Q: The site on this DUF814 domain-containing protein from Bacteroidota mixes greasy side chains, charges of both signs and exposed backbone. How does an antibody Fv cover the first while satisfying the rest?

Target: MKQPNNTRKEKEVFPFKKFIFKEYEIWVGKNAQNNDLLTQKFAHKNDLWLHAKGVSGSHTIIKHKSGKEFTNEIITVAAQIAAYYSKHKGNALAPVSYVLKKYVRKPKGATAGSVVLEREEVLLVQPKLP

Starting Fv: VH: EVKLEESGGGLVQPGGSMKLSCAASGFDFVYSVMDWVRQSPEKGLEWVAEIVNQGGGTAIHYAESVKGRFTVSRDDSKSSVYLQMNSLRAEDTGIYYCSGLFLVYWGQGTLVTVSA VL: QVVLTQSPGIMSASPGEKVTITCSASSSIRHIYWFQQKPGTSPKLWIYSTSNLASGVPARFRGSGSGTSYSLTISRMEAEDAATYYCQQYYNYPTTFGGGTKLEIK

Structure prediction before any mutation:
């Protein structure tokens, strides 16, 4: 009478890396296809999008919270994370682009993880995790 | 050890053209943001142009004062960046620096003099 | 574009004096960058992202500020600190520099 049928409830698995810093959530893509999922499907227009400038790396999102500004502190932490999950990881300093998601476009036919930015803010950070 | 070496500067008449070169070594050039910055006694430091490889293509930015006259390009196989300068003006006179990794690395500069 | 105005344009300080150089932005920005340049040499990144010292920069240097007002401070002037200091912003394109502050030793 034993069926190895396992109807285990499928647990919802959060598809990204997730960091919490002072009430903000920071979400990080795991690979090129996952970056597309994060940026194109999960990120909202007022989320802050970050990526290490000029290199391959994970897309990083700071989730917007109504009534709250992105502080320099949270932007720095998220930029450090974006640099850490990039080819800048071994550099002492890394430039990181950040912009509201609404300024991030995926051109038709672009490869996985590729985007263009309509505008761009940049800061230099050390690659590191919090 | 990071090295950036500019070349190609010299004397040129107004309306003339000149091409600057910058040879880079000691860092991963293909993934580096490369910039040109110039300096004159009258204006101090002035950013000129930036070229960076990104997924999906190459991004290029120019200062408004040089748009349409200057062209930045790169050759990753030679770890080199170039600045083609056309329609030169007296106000383009200065020392031209090549800079890498978003203004972290600097070369020694090459002098451009635009004078009749 | 963001205009950066440095003050003073030129100053002198005796060894041991506290020095403050300011950089005002024409509109609010998030961070400022400082470069040191000595005659006959190229600029060097000195302070990045407002308050972080670049590698090899003496601990007597500090950066601070927010919004439209930023400063570089030297707690005790030393002869080797005589140089021209430039502020610079990466906030958006075009990236711009301040006009410079020439710091001389008395």
């Amino acid at each position: 009478m034993k069926q190895p049928n396992n109807t285990r409830k499928e647990k919802e698995v959060f598809p990204f890396k997730k960091f919490i810093f002072k009430e903000y959530e920071i979400w990080v893509g795991k690979n090129a296809q996952n970056n597309d999922l994060l940026t194109q499907k999960f990120a909202h227009k007022n989320d802050l999008w970050l990526h290490a400038k000029g290199v391959s790396g994970s897309h990083t999102i700071i989730k917007h919270k109504s009534g709250k500004e992105f502080t320099n502190e949270i932007i720095t932490v998220a930029a450090q994370i974006a640099a850490y999950y990039s080819k800048h990881k071994g550099n002492a300093l890394a430039p990181v682009s950040y912009v509201l998601k609404k300024y991030v476009r995926k051109p038709k036919g672009a490869t996985a993880g590729s985007v263009v930015l309509e505008r761009e803010e940049v800061l230099l950070v050390q690659p590191k995790l919090p | 050890e990071v090295k950036l070496e500019e070349s190609g500067g010299g004397l040129v008449q107004p309306g003339g053209s000149m091409k600057l070169s910058c040879a880079a070594s000691g860092f991963d050039f293909v993934y580096s943001v490369m910039d040109w910055v110039r300096q004159s006694p009258e204006k101090g430091l002035e950013w000129v142009a930036e070229i960076v490889n990104q997924g999906g293509g190459t991004a290029i930015h120019y200062a408004e004062s040089v748009k349409g006259r200057f062209t930045v390009s790169r050759d990753d196989s030679k770890s080199s960046v170039y600045l083609q300068m056309n329609s030169l003006r007296a106000e383009d006179t200065g020392i031209y620096y090549c800079s890498g990794l978003f203004l972290v690395y600097w070369g020694q500069g090459t002098l451009v003099t635009v004078s009749a | 574009q963001v205009v950066l105005t440095q003050s003073p344009g030129i100053m002198s300080a005796s060894p041991g004096e506290k020095v403050t150089i300011t950089c005002s932005a024409s509109s609010s920005i998030r961070h400022i960058y400082w470069f040191q340049q000595k005659p006959g040499t190229s600029p060097k990144l000195w302070i990045y992202s407002t308050s972080n010292l670049a590698s090899g920069v003496p601990a007597r240097f500090r950066g601070s500020g927010s919004g439209t007002s930023y400063s570089l401070t030297i707690s005790r002037m030393e002869a080797e600190d005589a140089a021209t200091y430039y502020c610079q912003q990466y906030y958006n394109y075009p990236t711009t520099f301040g006009g410079g502050t020439k710091l001389e030793i008395k």

A: Substitutions to the parent, the best design so far, probe that balance. Every structure and binding effect here is computed, not measured. Binder residues carry HC or LC for heavy or light chain, unprefixed residues are the target's, and numbering is sequential along each chain.

Q: Is the LC His31Asp variant going to bind the target worse?

A: Yes, it is predicted to. This CDR-L1 histidine rests against Asn72 and Leu123, which aspartate hardly reaches, and LC Arg30 loses a hydrogen bond to Asn72. A small, charged group probably makes poor cover for leucine.

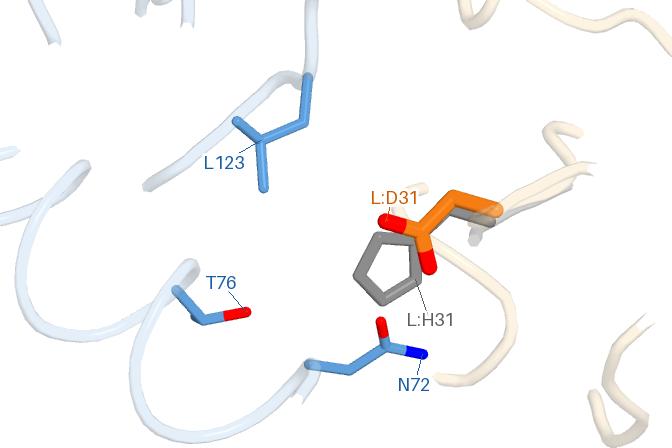
LC His31Asp beside Asn72, Thr76 and Leu123, with the old side chain gray, the new one orange and target residues blue. These views use one predicted model apiece and draw its polar contacts as dashes; the discussion ignores those that don't recur across predictions.

Q: Does LC Tyr90Phe do anything to binding at all?

A: Yes, it strengthens predicted binding and enters the parent. The CDR-L3 ring keeps Val122 and adds Leu124. The hydroxyl has no hydrogen bond to the target, so removing it plausibly suits these nonpolar strand residues.

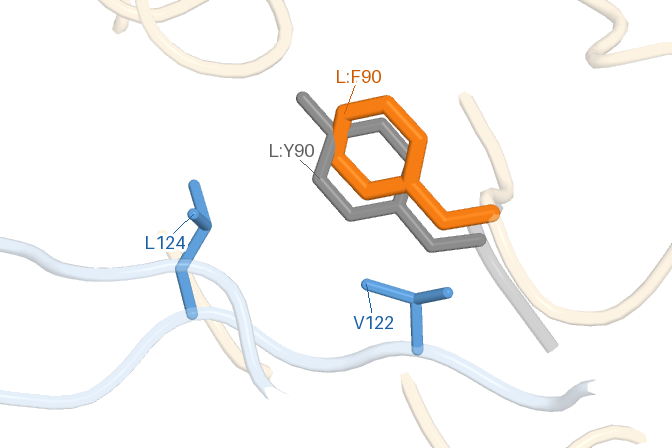
LC Tyr90Phe with Val122 and Leu124.

Q: Should LC Arg30Leu be considered a downgrade from the parent?

A: Yes, a predicted downgrade. This CDR-L1 arginine hydrogen-bonds to Asn72 and the Phe70 backbone, pairs with Glu121, and lies against Ile75 and Tyr98. Leucine keeps the packing and adds Leu123, but that apparently cannot repay losing every polar link.

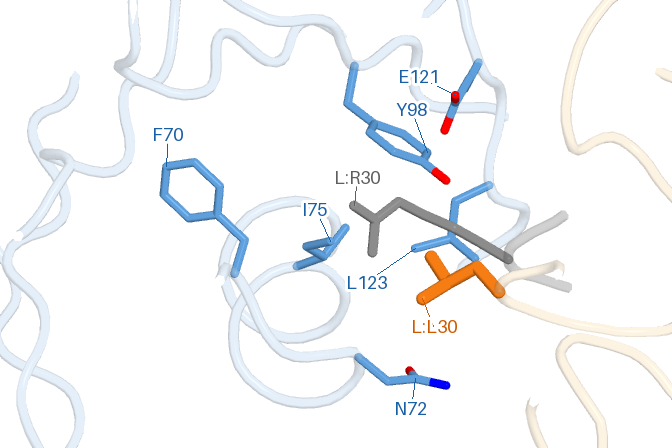
LC Arg30Leu with Phe70, Asn72, Ile75, Tyr98, Glu121 and Leu123.

Q: Does LC Tyr48Ile with LC Tyr93Trp tend to improve or spoil binding?

A: The pair is predicted to spoil it. At framework position LC 48, isoleucine keeps Leu93 but loses Leu124. In CDR-L3, tryptophan gives up tyrosine's hydrogen bond to Lys53 and finds no stable contact. The LC Arg30 salt bridge also goes. Either substitution could be responsible.

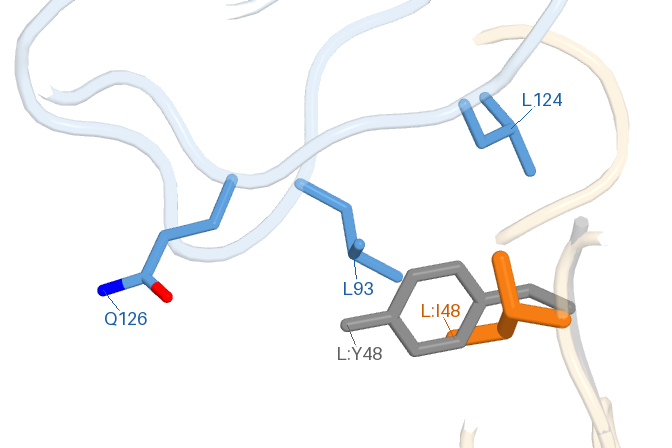
LC Tyr48Ile with Leu93, Leu124 and Gln126.

Q: Predict the outcome of HC Val52Tyr on complex formation.

A: It is predicted to be strongly disfavoured. The CDR-H2 valine sits against Gly54, whereas tyrosine contacts and hydrogen-bonds to Lys53. HC Asn53 gains a bond to the Gly54 backbone, and LC Arg30 loses one to Asn72. These contacts do not explain so large a drop, though the ring may be too bulky for this loop.

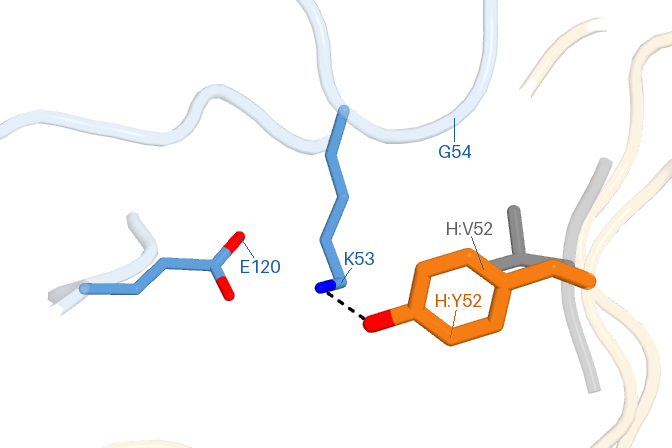
HC Val52Tyr with Lys53, Gly54 and Glu120.

Q: Is the variant with LC Arg30Lys and LC Tyr33Gln going to bind worse?

A: No, about equally in the prediction, so the parent stays. Lysine retains Ile75, Tyr98 and the hydrogen bond from its own backbone to Asn72, but drops arginine's other polar links. Glutamine, also in CDR-L1, loses tyrosine's packing and hydrogen bond at Leu124. Those lost contacts may matter less than they appear to.

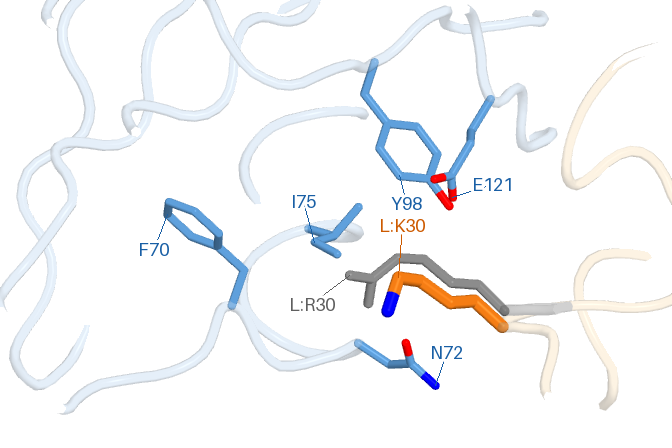
LC Arg30Lys with Phe70, Asn72, Ile75, Tyr98 and Glu121.

Q: Does LC Arg30Trp do anything to binding?

A: Yes, it greatly weakens predicted binding. The indole lies against Thr71, Asn72, Ile75 and Tyr98, but the salt bridge and all the hydrogen bonds vanish. Both leucine and tryptophan lose the backbone bond to Asn72 that lysine keeps, suggesting that it matters.

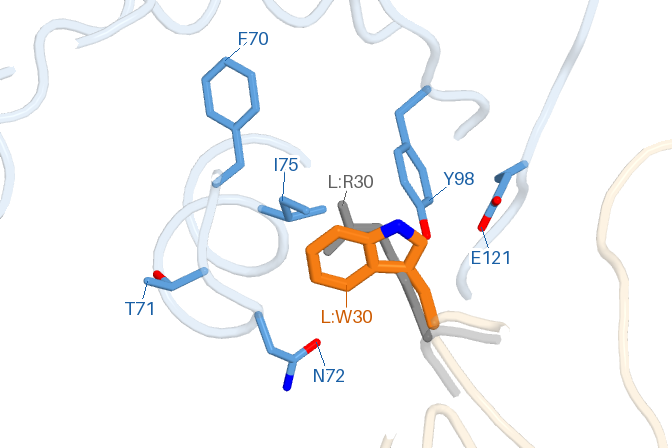
LC Arg30Trp with Phe70, Thr71, Asn72, Ile75, Tyr98 and Glu121.

Q: Should HC Gly55Asn count as a downgrade?

A: No, a predicted lateral move, and it is not kept. The CDR-H2 glycine only grazes Ser114. Asparagine hydrogen-bonds to the Val115 backbone, while HC Leu101 loses Asn91. The new bond may merely replace one with water.

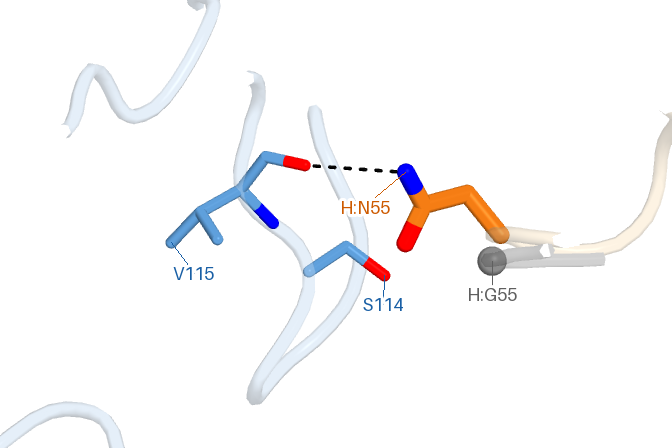
HC Gly55Asn with Ser114 and Val115.

Q: Does LC Asn92Tyr improve or spoil binding?

A: It is expected to spoil it. This CDR-L3 position goes from brushing Glu120 to brushing Arg119, while LC Arg30 loses its links to Phe70 and Glu121. The ring seems to disturb its surroundings without gaining a foothold.

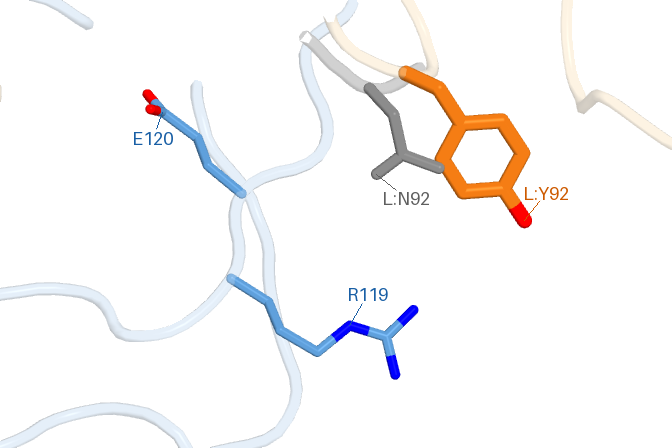
LC Asn92Tyr with Arg119 and Glu120.

Q: Predict the outcome of HC Gly55Ser.

A: Complex formation is predicted to be essentially unaffected, and glycine stays. Serine only skims Gly113 and Ser114, and HC Leu101 again loses Asn91. This position appears tolerant of small polar residues.

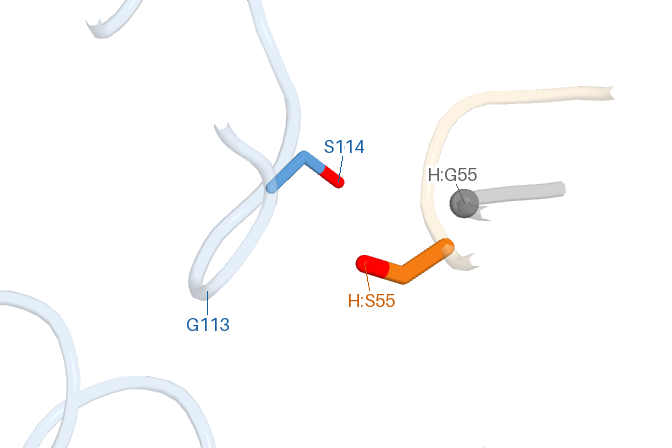
HC Gly55Ser with Gly113 and Ser114.

Q: Is the variant with HC Tyr31Asp and LC Tyr33Phe going to bind worse?

A: No, better in the prediction, and both join the parent. The CDR-H1 aspartate keeps tyrosine's contacts with Val55 and Lys87 and adds a salt bridge to that lysine. Phenylalanine stays on Leu124 without the bond to its backbone. Elsewhere, hydrogen bonds to Ser114 and Glu120 appear, while LC Arg30 loses one to Asn72 and LC Phe90 leaves Leu124. Charge pairing is a plausible cause, but neither substitution is isolated.

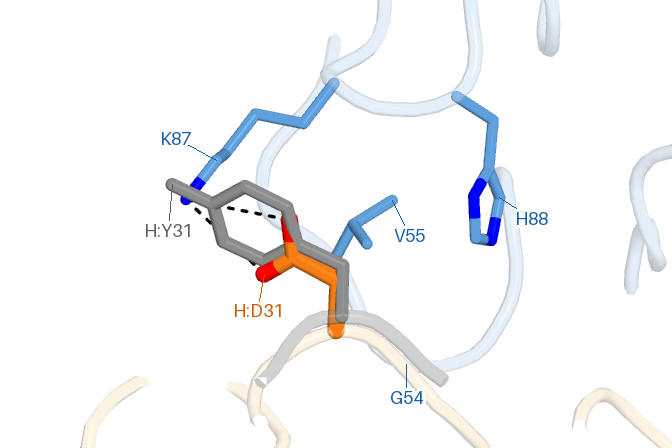
HC Tyr31Asp with Gly54, Val55, Lys87 and His88.

Q: Does HC Gly56Asp with HC Phe102Ala do anything to binding?

A: Yes, the pair weakens predicted binding. HC 56, in CDR-H2, has no lasting contact either way. The CDR-H3 phenylalanine spans Lys53, Pro95, Val122 and Leu124, whereas alanine reaches only Pro95. The new bonds to Ser114 and Glu120 also disappear. Losing the ring is the likelier cause, though this variant cannot separate the two.

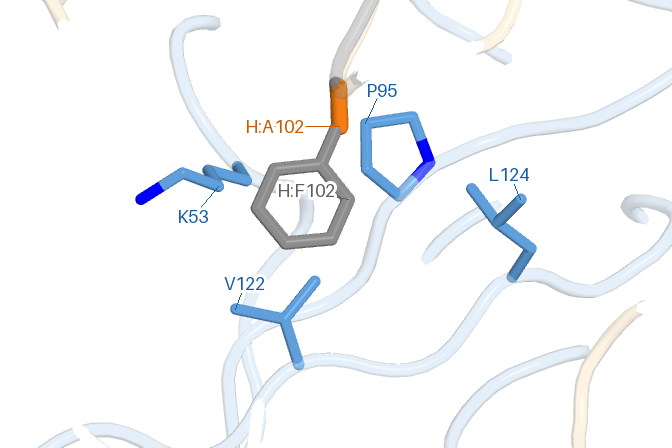
HC Phe102Ala with Lys53, Pro95, Val122 and Leu124.

Q: Should LC Phe90Trp be considered a downgrade?

A: Yes, a predicted downgrade. Tryptophan stays on Val122 and gains a backbone-to-backbone hydrogen bond there, but loses Glu121, and HC Phe102 comes off Lys53. Since phenylalanine also beats tyrosine, the space may best fit a plain, single ring.

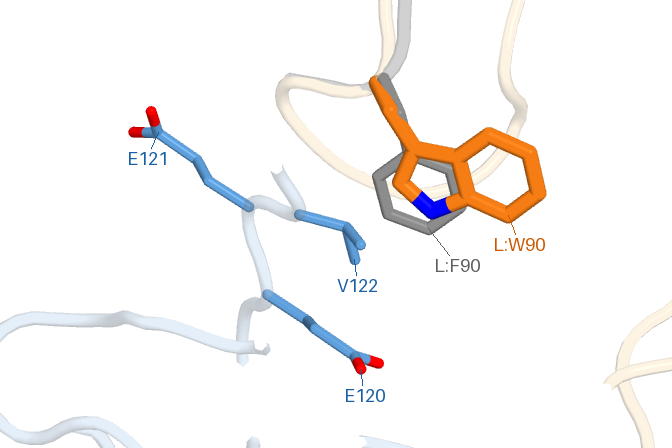
LC Phe90Trp with Glu120, Glu121 and Val122.

Q: Does HC Asp31Val with LC Ser49Phe improve or spoil binding?

A: It is predicted to spoil it badly. Valine cannot form the Lys87 salt bridge, and phenylalanine lacks the hydroxyl of the CDR-L2 serine, which hydrogen-bonds to the Leu124 backbone. No reliable binding arrangement emerges, so the new contacts and each substitution's share are unknown.

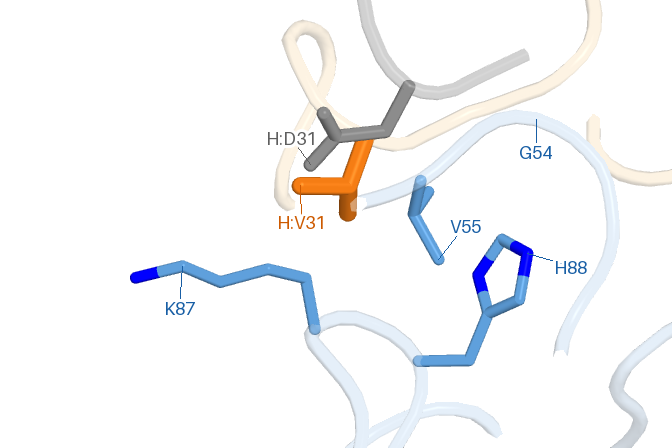
HC Asp31Val with Gly54, Val55, Lys87 and His88.

Q: Predict the outcome of LC His31Phe.

A: Complex formation is predicted to be favoured, and the substitution is kept. Histidine touches only Leu123 in this parent, while phenylalanine also reaches Asn72, Ile75 and Tyr98. LC Phe90 gains a backbone bond with Val122. Given the aspartate result, this patch between helix and strands seems to prefer a nonpolar ring.

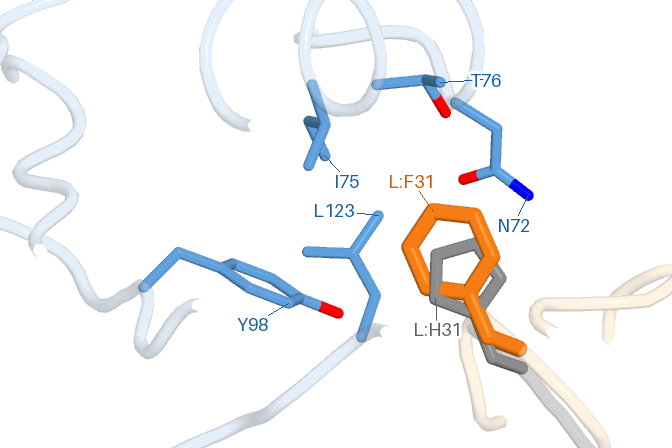
LC His31Phe with Asn72, Ile75, Thr76, Tyr98 and Leu123.

Q: Is HC Gly56Asp alone going to bind worse?

A: No, about equally in the prediction, so it is left out. Neither residue holds a contact with the target. Although the parent has changed, this points to HC Phe102Ala as the cause of the earlier loss.

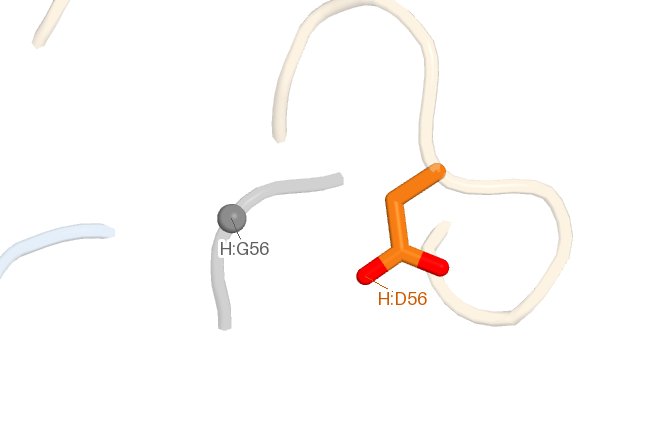
HC Gly56Asp, with the old binder overlaid on the new pose and no target residue near enough to draw.

Q: Does LC Arg30Asn do anything to binding?

A: Not really, it is predicted to be neutral, and arginine stays. Asparagine gives up the Phe70 bond and the packing on Ile75 and Tyr98, but hydrogen-bonds to Tyr98 and Glu121 and keeps the backbone bond to Asn72. Positive charge appears dispensable here.

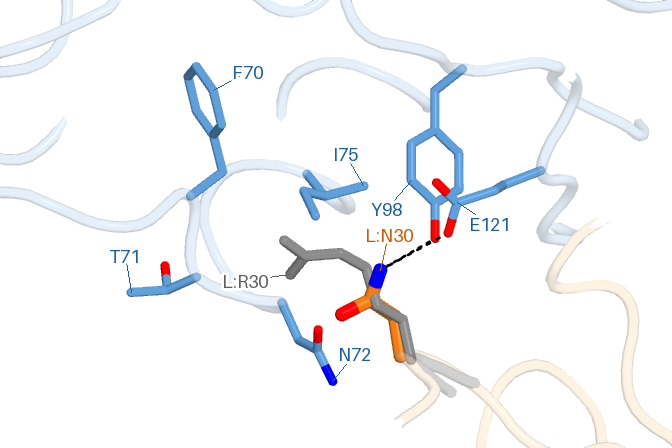
LC Arg30Asn with Phe70, Thr71, Asn72, Ile75, Tyr98 and Glu121.

Q: Which design is best overall?

A: The one carrying HC Tyr31Asp, LC His31Phe, LC Tyr33Phe and LC Tyr90Phe. It is predicted to bind far better than the start, with a confidently modelled interface.

Final Fv: VH: EVKLEESGGGLVQPGGSMKLSCAASGFDFVDSVMDWVRQSPEKGLEWVAEIVNQGGGTAIHYAESVKGRFTVSRDDSKSSVYLQMNSLRAEDTGIYYCSGLFLVYWGQGTLVTVSA VL: QVVLTQSPGIMSASPGEKVTITCSASSSIRFIFWFQQKPGTSPKLWIYSTSNLASGVPARFRGSGSGTSYSLTISRMEAEDAATYYCQQFYNYPTTFGGGTKLEIK

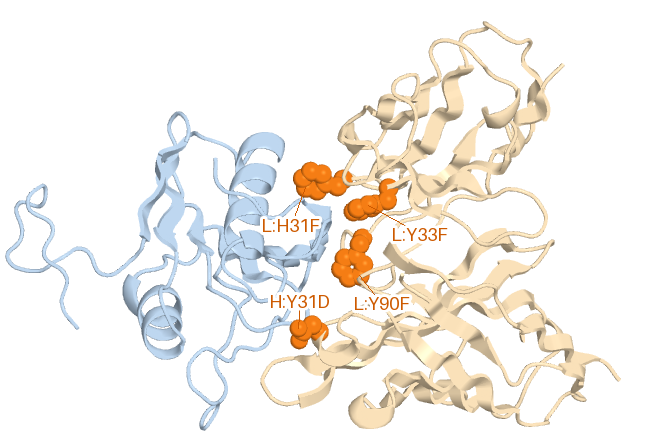
The whole final complex, with the target pale blue, the binder pale orange and side chains that differ from the start as orange spheres.

Q: What does this target want from a binder?

A: The predictions favour phenylalanine at LC 31, LC 90 and probably HC 102, covering Ile75, Pro95, Tyr98 and the strand from Val122 to Leu124. Phenylalanine also fits at LC 33, though its own contribution is unresolved.

Around that core, they favour polar partners: a residue at LC 30 that preserves the backbone bond to Asn72, and probably aspartate at HC 31 facing Lys87. The best design also keeps HC Glu50 and LC Tyr93 on Lys53, and LC Tyr48 and LC Ser49 on Leu124, though none is varied alone.

They disfavour hydrophobic replacements at LC 30, aspartate at LC 31, tryptophan at LC 90, and tyrosine at HC 52 or LC 92. Small polar residues at HC 55 and HC 56 bring no predicted gain.